Residue replacements in a minibinder against a Bacteroidota response regulator

The target is a response regulator transcription factor from Bacteroidota, possibly a single domain of the full protein.

Target sequence: MKKSICIVEDDAGIRDIIGYILEDDSYNVQLCSSAKEFNAIISVSVPDVVVFDIMLPDGNGIELCKEMKDRGNTSSVPVLLMSAHSRPDEAMESGCADAFISKPFDIDYFKDKVTSYLAG

The site combines a helical face (G13, I14, D16, I17, I18, Y20 and I21) with a loop running from K103 through P104 and F105 to D106, followed by helical I107 and D108. Loop residues D11, E23, A84 and H85 complete it. The binder has 87 residues and meets the site through its first and third helices.

Starting binder sequence: ASPEEMFNMRKDAILIRIAFALEKIRQLAKKYPEVFTGDLKRQYKKAMKEKAEAGNNLDVLDAASNKLVQVVLDMLKLVKELKAANQ

A model of the two together, with the target as the first chain:
């Protein structure tokens, strides 16, 4: 069964570009535009890795990360956070996320970083 | 949120998209200069002119930003075609 990557990014243009960068026959990519859309999908399918944009129109990626880590069926899922603002990361200080990625990011770095979490 | 706050939030989102797209174009043009020529280069230049002329007209700025995103997507498609041909 193929591994799956879930990306939560509200900007349609950035989301489309991320989808294209990650496109590969060896795994599935699921793109979400909001916290609400992510919550609906996670209720029926648990991804192998999740990438949250911190700033979402209807939520906060750090809060989504904490919610996943608090639930038994999702607590072991690796979580990466994305942000357009570079500064000491609140998520790193909280210990919730497994990695942090600043936007804009290097294309190859992003793909390699995210897919490295599928190897488990 | 106030109308001013909503305007600023929308503008910031568009500017973040633009910065993201421009960085991707730079990276791709540096690594694969052969895909950033002709029609795509003309589309890029037109979108940059529209961006520069937008001022605070967020509809115009947004349209320019989406054209820059399309340039990225078209460059990525050409890169994949190049890799497939050379596999």
């Amino acid at each position: 069964m193929k591994k799956s990557i879930c990306i939560v990014e509200d900007d349609a243009g950035i989301r489309d570009i991320i989808g294209y960068i990650l496109e590969d026959d060896s795994y599935n990519v699921q793109l979400c535009s909001s916290a609400k859309e992510f919550n609906a999908i996670i209720s029926v399918s648990v991804p192998d890795v999740v990438v949250f944009d911190i700033m979402l129109p209807d939520g906060n990626g750090i809060e989504l990360c904490k919610e996943m880590k608090d639930r038994g069926n999702t607590s072991s899922v690796p979580v990466l956070l994305m942000s357009a603002h570079s500064r000491p990361d609140e998520a790193m200080e909280s210990g919730c996320a497994d990695a942090f990625i600043s936007k804009p990011f290097d294309i190859d770095y992003f793909k390699d970083k995210v897919t490295s979490y599928l190897a488990g | 949120a106030s109308p001013e706050e909503m305007f600023n939030m929308r503008k910031d989102a568009i500017l973040i998209r633009i910065a993201f797209a421009l960085e991707k174009i730079r990276q791709l043009a540096k690594k694969y200069p052969e895909v950033f020529t002709g029609d795509l280069k003309r589309q890029y230049k037109k979108a940059m002119k529209e961006k520069a002329e937008a001022g605070n007209n967020l509809d115009v700025l947004d349209a320019a930003s989406n054209k820059l995103v399309q340039v990225v997507l078209d460059m990525l498609k050409l890169v994949k075609e190049l890799k497939a041909a050379n596999q």

All structures and effects on binding described here are computed predictions, not laboratory measurements. Each design is compared with its parent, the best design up to that point. Replacements always refer to the binder.

The first design is I16V/R17K, both in helix 1. Binder I16 grazes target I14 and A84, while binder R17 forms a salt bridge with target D11. The design ranks far worse. K17 keeps the bridge and adds target I14, and V16 rests against target A84 and K103, but the pose shifts. The binder loses its packing on target P104 and a hydrogen bond to the F105 backbone, so the shorter side chains may seat the helix less well.

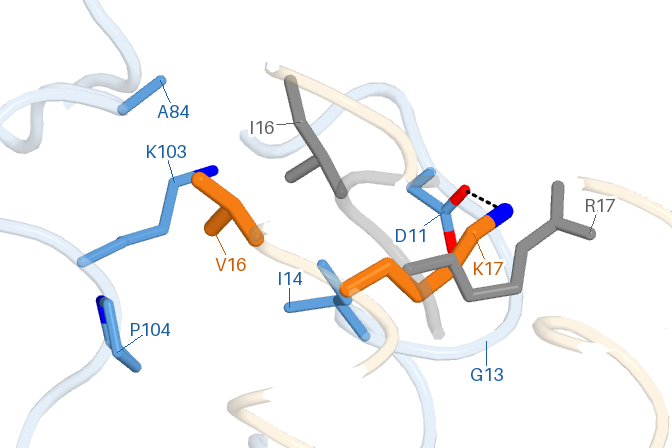
R17K and I16V near target D11, I14, A84 and K103, with old side chains in gray, new ones in orange and target residues in blue. Dashes in these pictures mark polar contacts in a single prediction; the description keeps to bonds found in a majority of the models.

R17L/L28F changes the same arginine, along with a helix 1 leucine that lies against target I107. The pair is predicted to be strongly deleterious, and no reliable pose emerges. Leucine cannot pair with the charge of target D11, a plausible cost, although the bulkier F28 could also contribute.

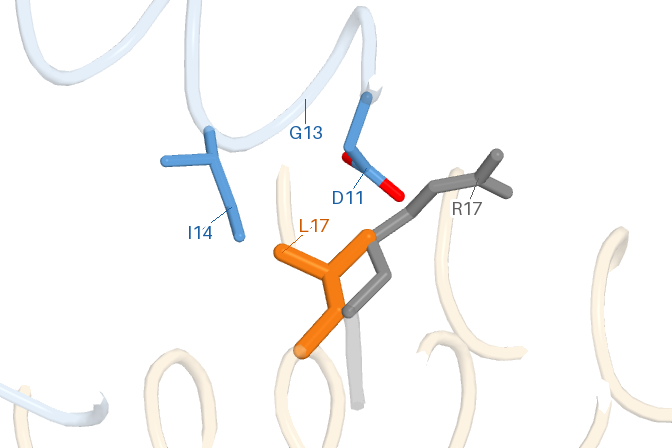
R17L beside target D11, G13 and I14.

A13N/Q27T alters two lightly engaged helix 1 residues: A13 brushes target D11, and Q27 brushes target F105, D106 and I107. This design ranks worse. N13 only skims target D10 and D11, and T27 has no stable contact. Binder E23 and L28 also lose their packing on target P104 and I107, which suggests a looser fit along the loop.

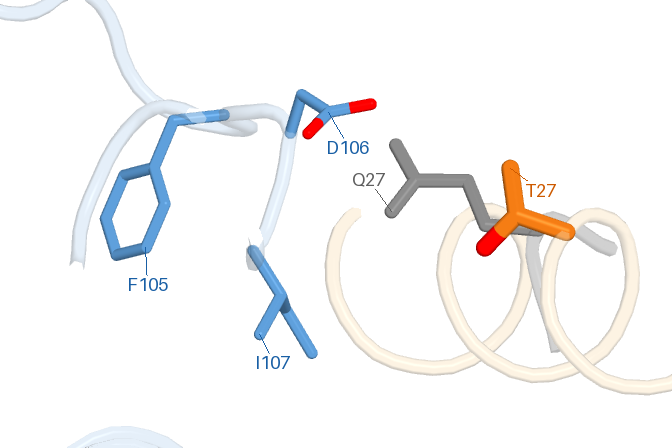
Q27T beside target F105, D106 and I107.

In K24R/L73K, the original helix 1 lysine lies on target F105 and I107 and hydrogen-bonds to the F105 backbone, while the helix 3 leucine covers target D16, I17 and Y20. The combination is expected to reduce affinity sharply. R24 touches target I21 and I107 but leaves F105. K73 gains a salt bridge with target D16 but leaves I17, and binder K80 stops packing on target Y20. The new charge pair apparently cannot make up for the lost nonpolar contact.

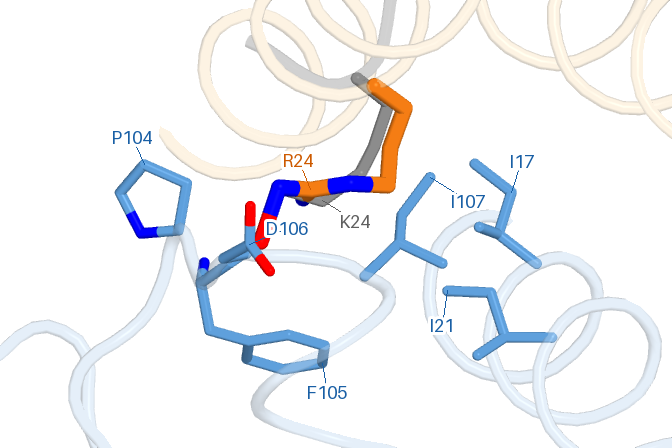
K24R among target I21, F105 and I107.

D12E/K24Y changes the same lysine and a helix 1 aspartate with no stable target contact. It ranks far better and becomes the parent. Y24 preserves the contacts with target F105 and I107, including the backbone hydrogen bond, and extends to target I17. The longer E12 reaches a hydrogen bond with target H85. An aromatic ring probably suits the hydrophobic surroundings of position 24 better than lysine does, but either replacement could supply the gain.

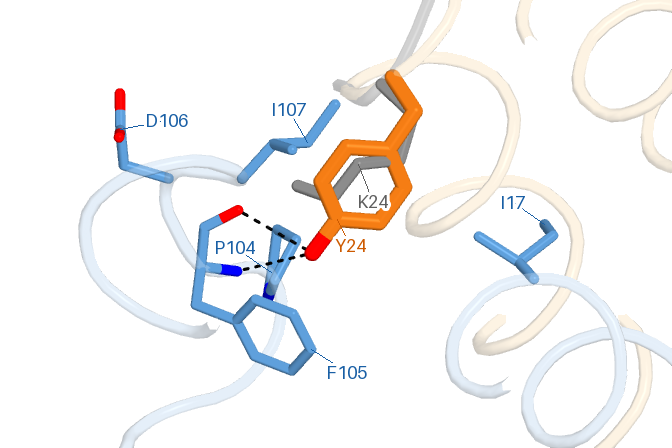
K24Y among target I17, F105 and I107.

A13V/F20W enlarges the alanine near target D11 and a central helix 1 phenylalanine, which spans target I14, I17, I18, K103, P104 and F105. The model predicts a deleterious effect. V13 still only brushes D11, and W20 loses target I17, I18 and P104. Tryptophan may be too large to settle between the target's helix and loop.

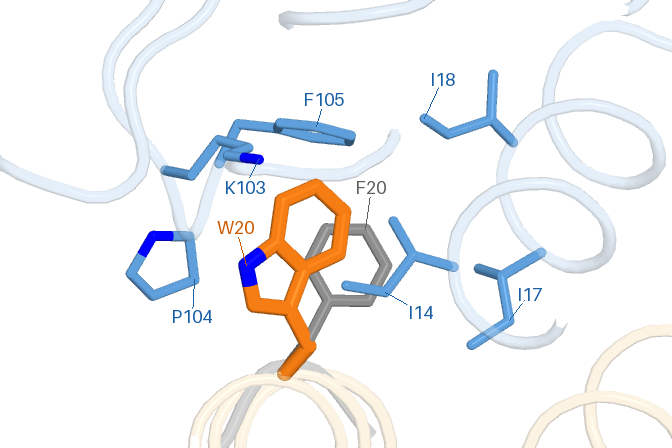
F20W among target I14, I17, I18, K103, P104 and F105.

A13T/K31Y again replaces the alanine, together with a helix 1 lysine that forms a salt bridge with target D108. Affinity is expected to fall. T13 remains at the fringe of target D11, and Y31 finds no lasting contact. An aromatic ring may be poorly suited to this acidic edge, though its effect cannot be separated from that of T13.

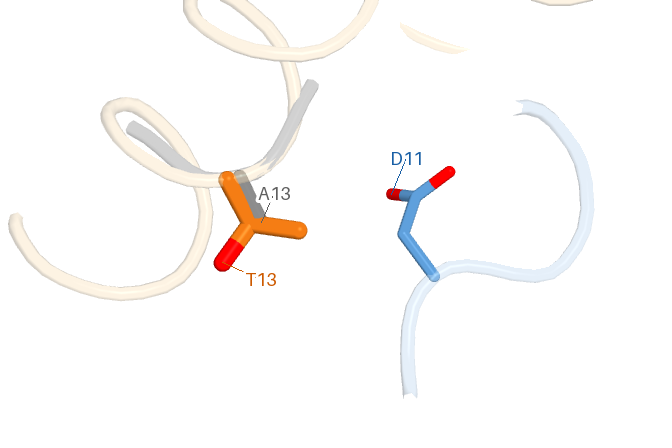
A13T beside target D11.

R17I/L76R replaces the binder's partner for target D11 and a helix 3 leucine resting on target Y20. The design ranks far worse, and the model cannot place it with confidence. One replacement removes a charge beside an acidic residue, and the other brings a charge to a largely nonpolar surface. Either could disrupt the interface.

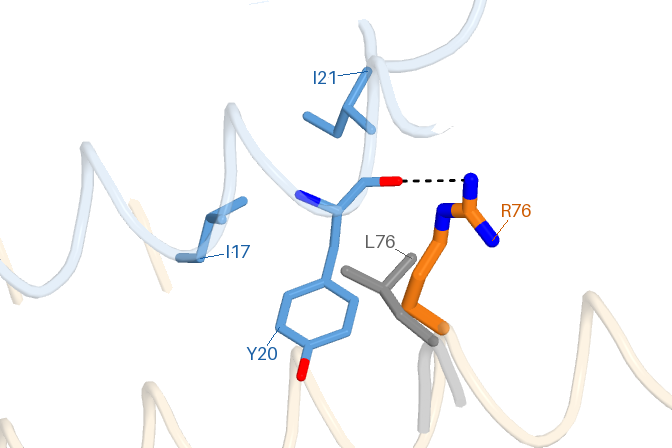
L76R near target I17, Y20 and I21.

V69K/L76M changes the same leucine and a helix 3 valine that sits against target G13 and I17. A large reduction in affinity is predicted. M76 spreads across target I17, Y20 and I21, and binder K80 gains packing on target E23. K69 forms a salt bridge with target D16 but gives up I17. This resembles the trade made by K73 and makes the lysine the likelier liability.

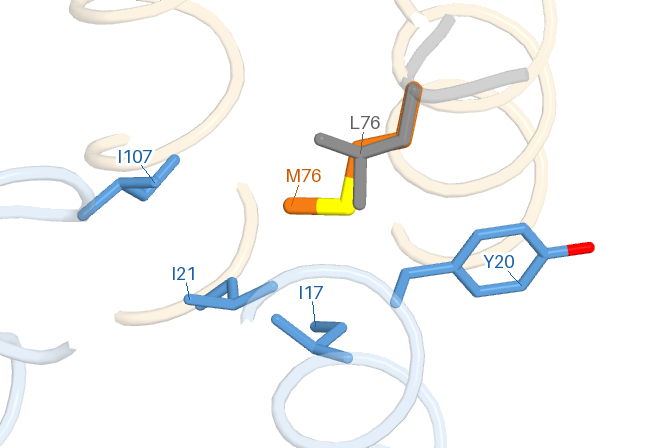
L76M near target I17, Y20 and I21.

L28W/L76I replaces the leucines that contact target I107 and Y20, respectively. It is predicted to be strongly deleterious. Both contacts persist, and I76 also reaches target I107, but binder Q27 loses the hydrogen bonds it makes in this parent to the backbone of target F105 and I107. The large W28 may displace its neighbor, or the branched I76 may alter how the helices sit.

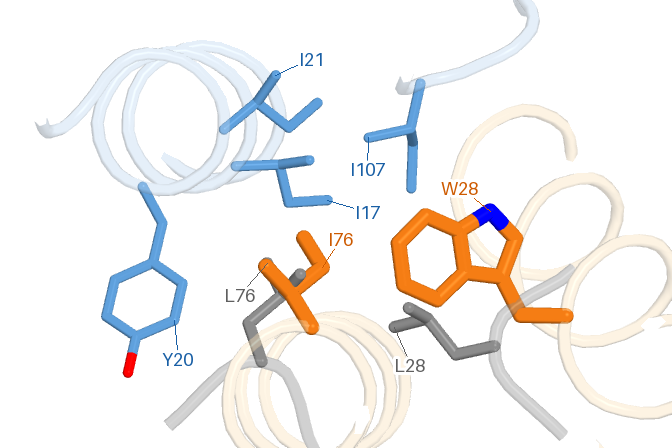
L76I and L28W near target Y20 and I107.

F20M/K77L changes the central phenylalanine, wedged between the target's helix and loop, and a helix 3 lysine that grazes target Y20. This pair is expected to enhance affinity and is carried forward. M20 retains only target I14, K103 and P104, and L77 makes no stable target contact, while binder L76 gains target I21. The contacts do not readily explain the improvement, although a small adjustment of helix 3 may help.

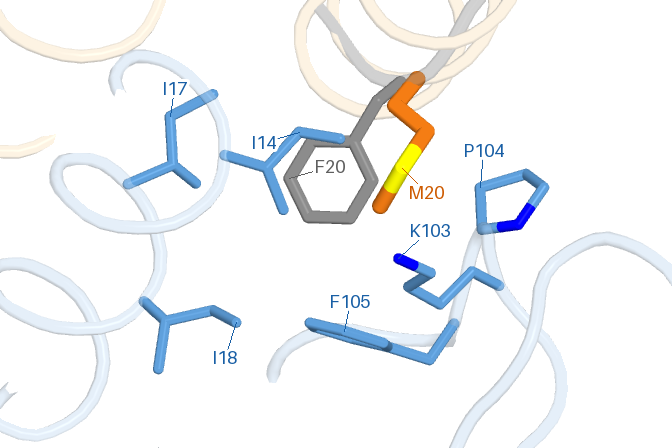
F20M among target I14, I17, K103, P104 and F105.

M20F/Y24M restores the phenylalanine in place of that methionine and replaces the tyrosine, which contacts target I17, P104, F105 and I107 and hydrogen-bonds to the F105 backbone. The design ranks better and is the new parent, retaining E12 and L77. F20 recovers target I17 and F105. M24 lies on target F105 and I107 without the hydrogen bond, so that bond appears dispensable. A ring at position 20 with a flexible nonpolar neighbor may fill the space better than the reverse arrangement.

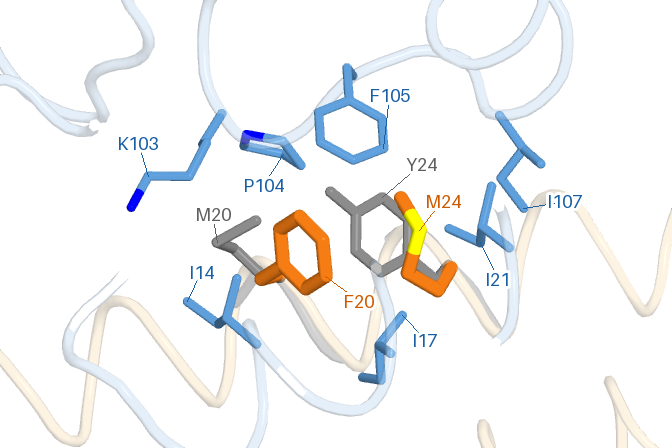
M20F and Y24M among target I14, I17, P104, F105 and I107.

K31Y/V72E replaces the lysine paired with target D108 and a helix 3 valine that contacts target I17. The predicted effect is deleterious. Y31 again has no stable contact, and E72 stays against I17, placing a carboxylate beside a hydrophobic side chain. That mismatch is a plausible cost, but K31Y also appears in an earlier lower-ranked design and may share responsibility.

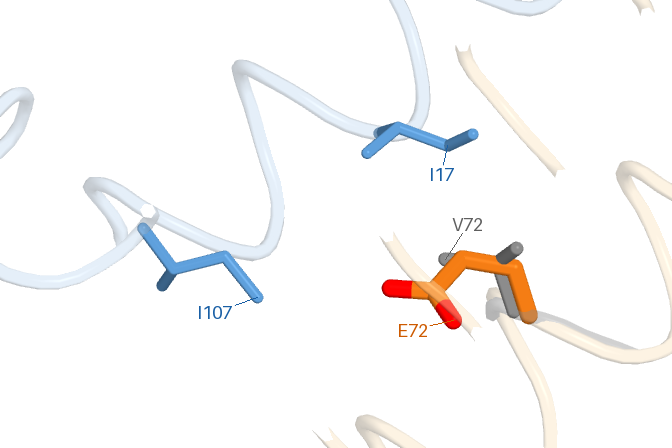
V72E near target I17 and I107.

A19S/K31L changes the same lysine and a helix 1 alanine at the fringe of target P104. The pair is predicted to be neutral, and the parent is kept. S19 brushes P104 as before, and L31 only skims target D108. The salt bridge therefore seems to be optional, and its loss alone is unlikely to explain the K31Y results.

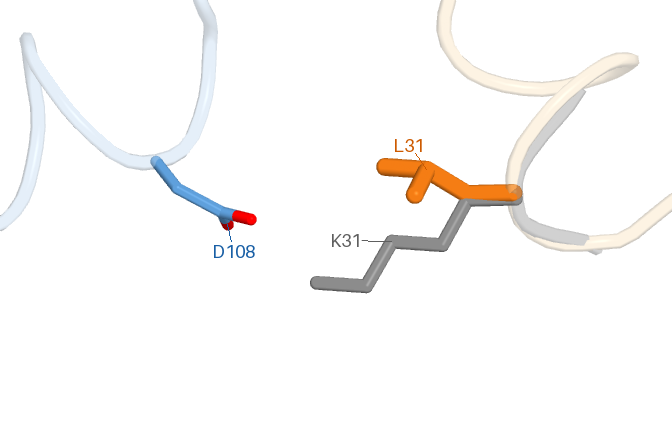
K31L beside target D108.

V69R/L76R replaces the valine on target G13 and I17 and the leucine that now covers target Y20 and I21. It ranks far worse and yields no dependable pose. Both arginines would bring long, charged side chains onto the nonpolar face of the target helix, probably a poor fit, as the earlier designs containing K69 or R76 also suggest.

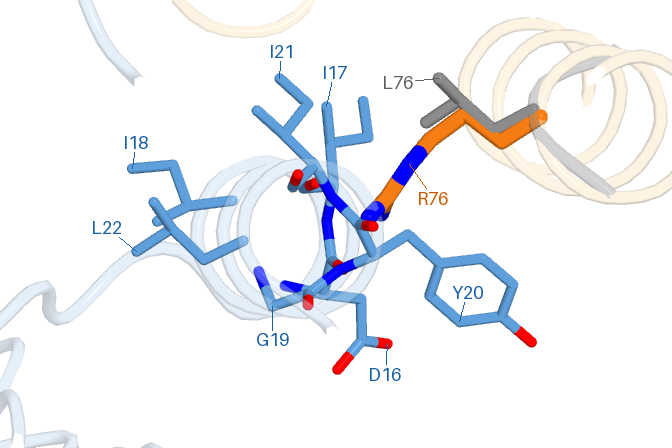
L76R, laid onto the parent's pose, near target I17, Y20 and I21.

L76M/K80R changes that leucine and a helix 3 lysine that forms a salt bridge with target E23. The ranking is about the same, so neither replacement is carried forward. M76 covers target I17, Y20 and I21, and R80 keeps the bridge while leaning on target Y20. Both preserve the original chemistry, and the apparent tolerance of methionine supports V69K as the main cost in V69K/L76M.

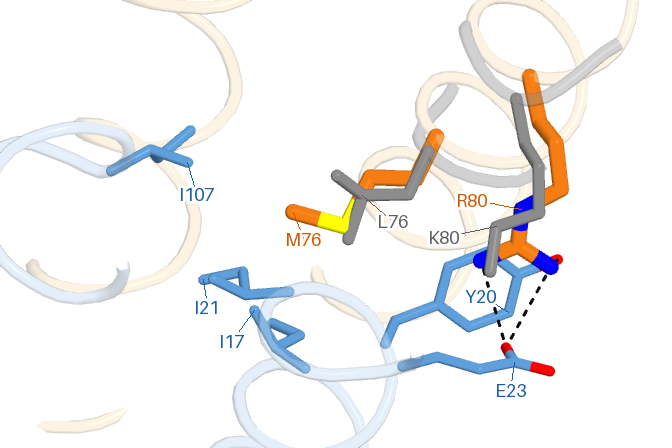
L76M and K80R near target I17, Y20, I21 and E23.

In Q27D/K49E, the original glutamine hydrogen-bonds to the backbone of target F105 and I107 and lies against D106 and I107, while the helix 2 lysine has no stable target contact. These replacements are expected to reduce affinity. D27 keeps its contacts with I107 but loses the F105 bond and sits near the like charge of D106. Binder K31 gains a salt bridge with D106, and E49 makes no lasting contact. Repulsion and the lost bond are the likely costs, though an indirect effect of E49 remains possible.

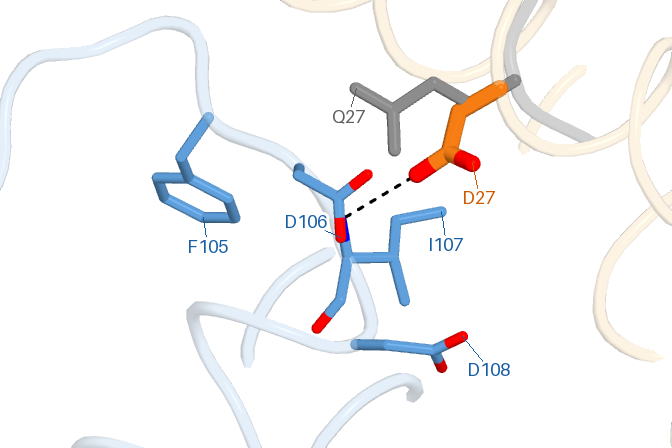
Q27D beside target F105, D106, I107 and D108.

R17Y/K80R replaces the binder residues that form salt bridges with target D11 and E23. The design ranks worse. Y17 lies against target D11, G13 and I14 and hydrogen-bonds to the G13 backbone, but cannot supply a positive charge. R80 here only grazes target Y20 and E23. With both bridges gone, weaker electrostatic pairing is a reasonable explanation.

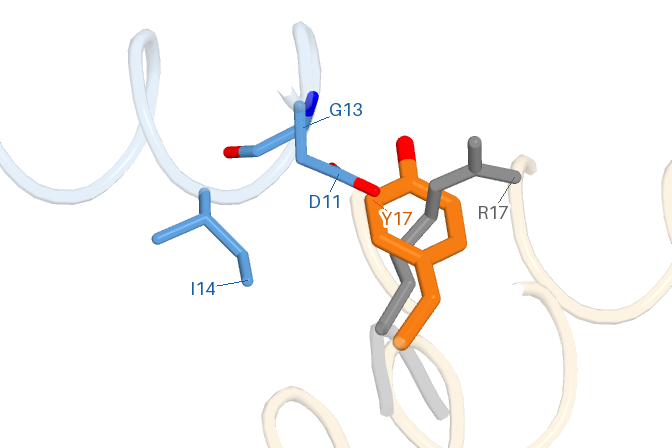
R17Y beside target D11, G13 and I14.

The best design overall is the one produced by M20F/Y24M. It differs from the start by D12E/K24M/K77L, ranks far better, and has a confidently predicted interface.

Final binder sequence: ASPEEMFNMRKEAILIRIAFALEMIRQLAKKYPEVFTGDLKRQYKKAMKEKAEAGNNLDVLDAASNKLVQVVLDMLLLVKELKAANQ

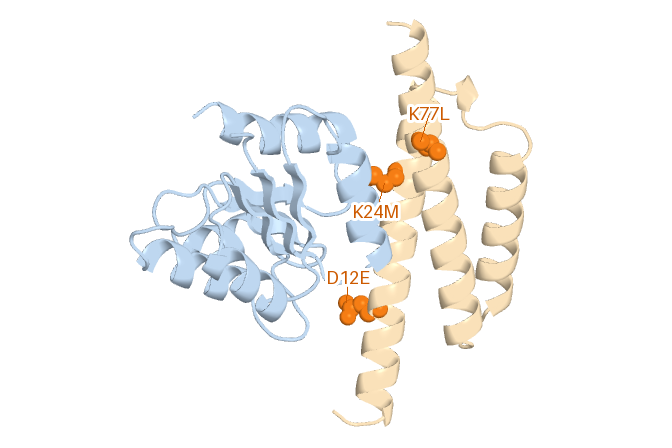
The final complex, with the target in pale blue, the binder in pale orange and side chains that differ from the start as orange spheres.

The predictions favor a hydrophobic center with polar contacts around it, although paired replacements leave individual contributions uncertain. On binder helix 1, phenylalanine at 20 spans target I14, I17 and K103 to F105, methionine at 24 covers target F105 and I107, and leucine at 28 adds to the I107 contact. On helix 3, V69, V72, L73 and L76 cover the target's I17, Y20 and I21 surface, with methionine apparently tolerated at 76.

At the margins, the model favors arginine at binder position 17 for target D11, glutamine at 27 for the backbone of target F105 and I107, and a basic residue at 80 for target E23. The salt bridge from binder K31 appears less important. E12 and L77 come from improved designs, but neither is a main contact in the final interface. The predictions argue against charges at 69, 72, 73 and 76, even where a salt bridge with target D16 is available, and against an acidic residue at 27. Designs with tryptophan at 20, large aromatics at 28, tyrosine at 31 or larger residues at 13 also rank worse.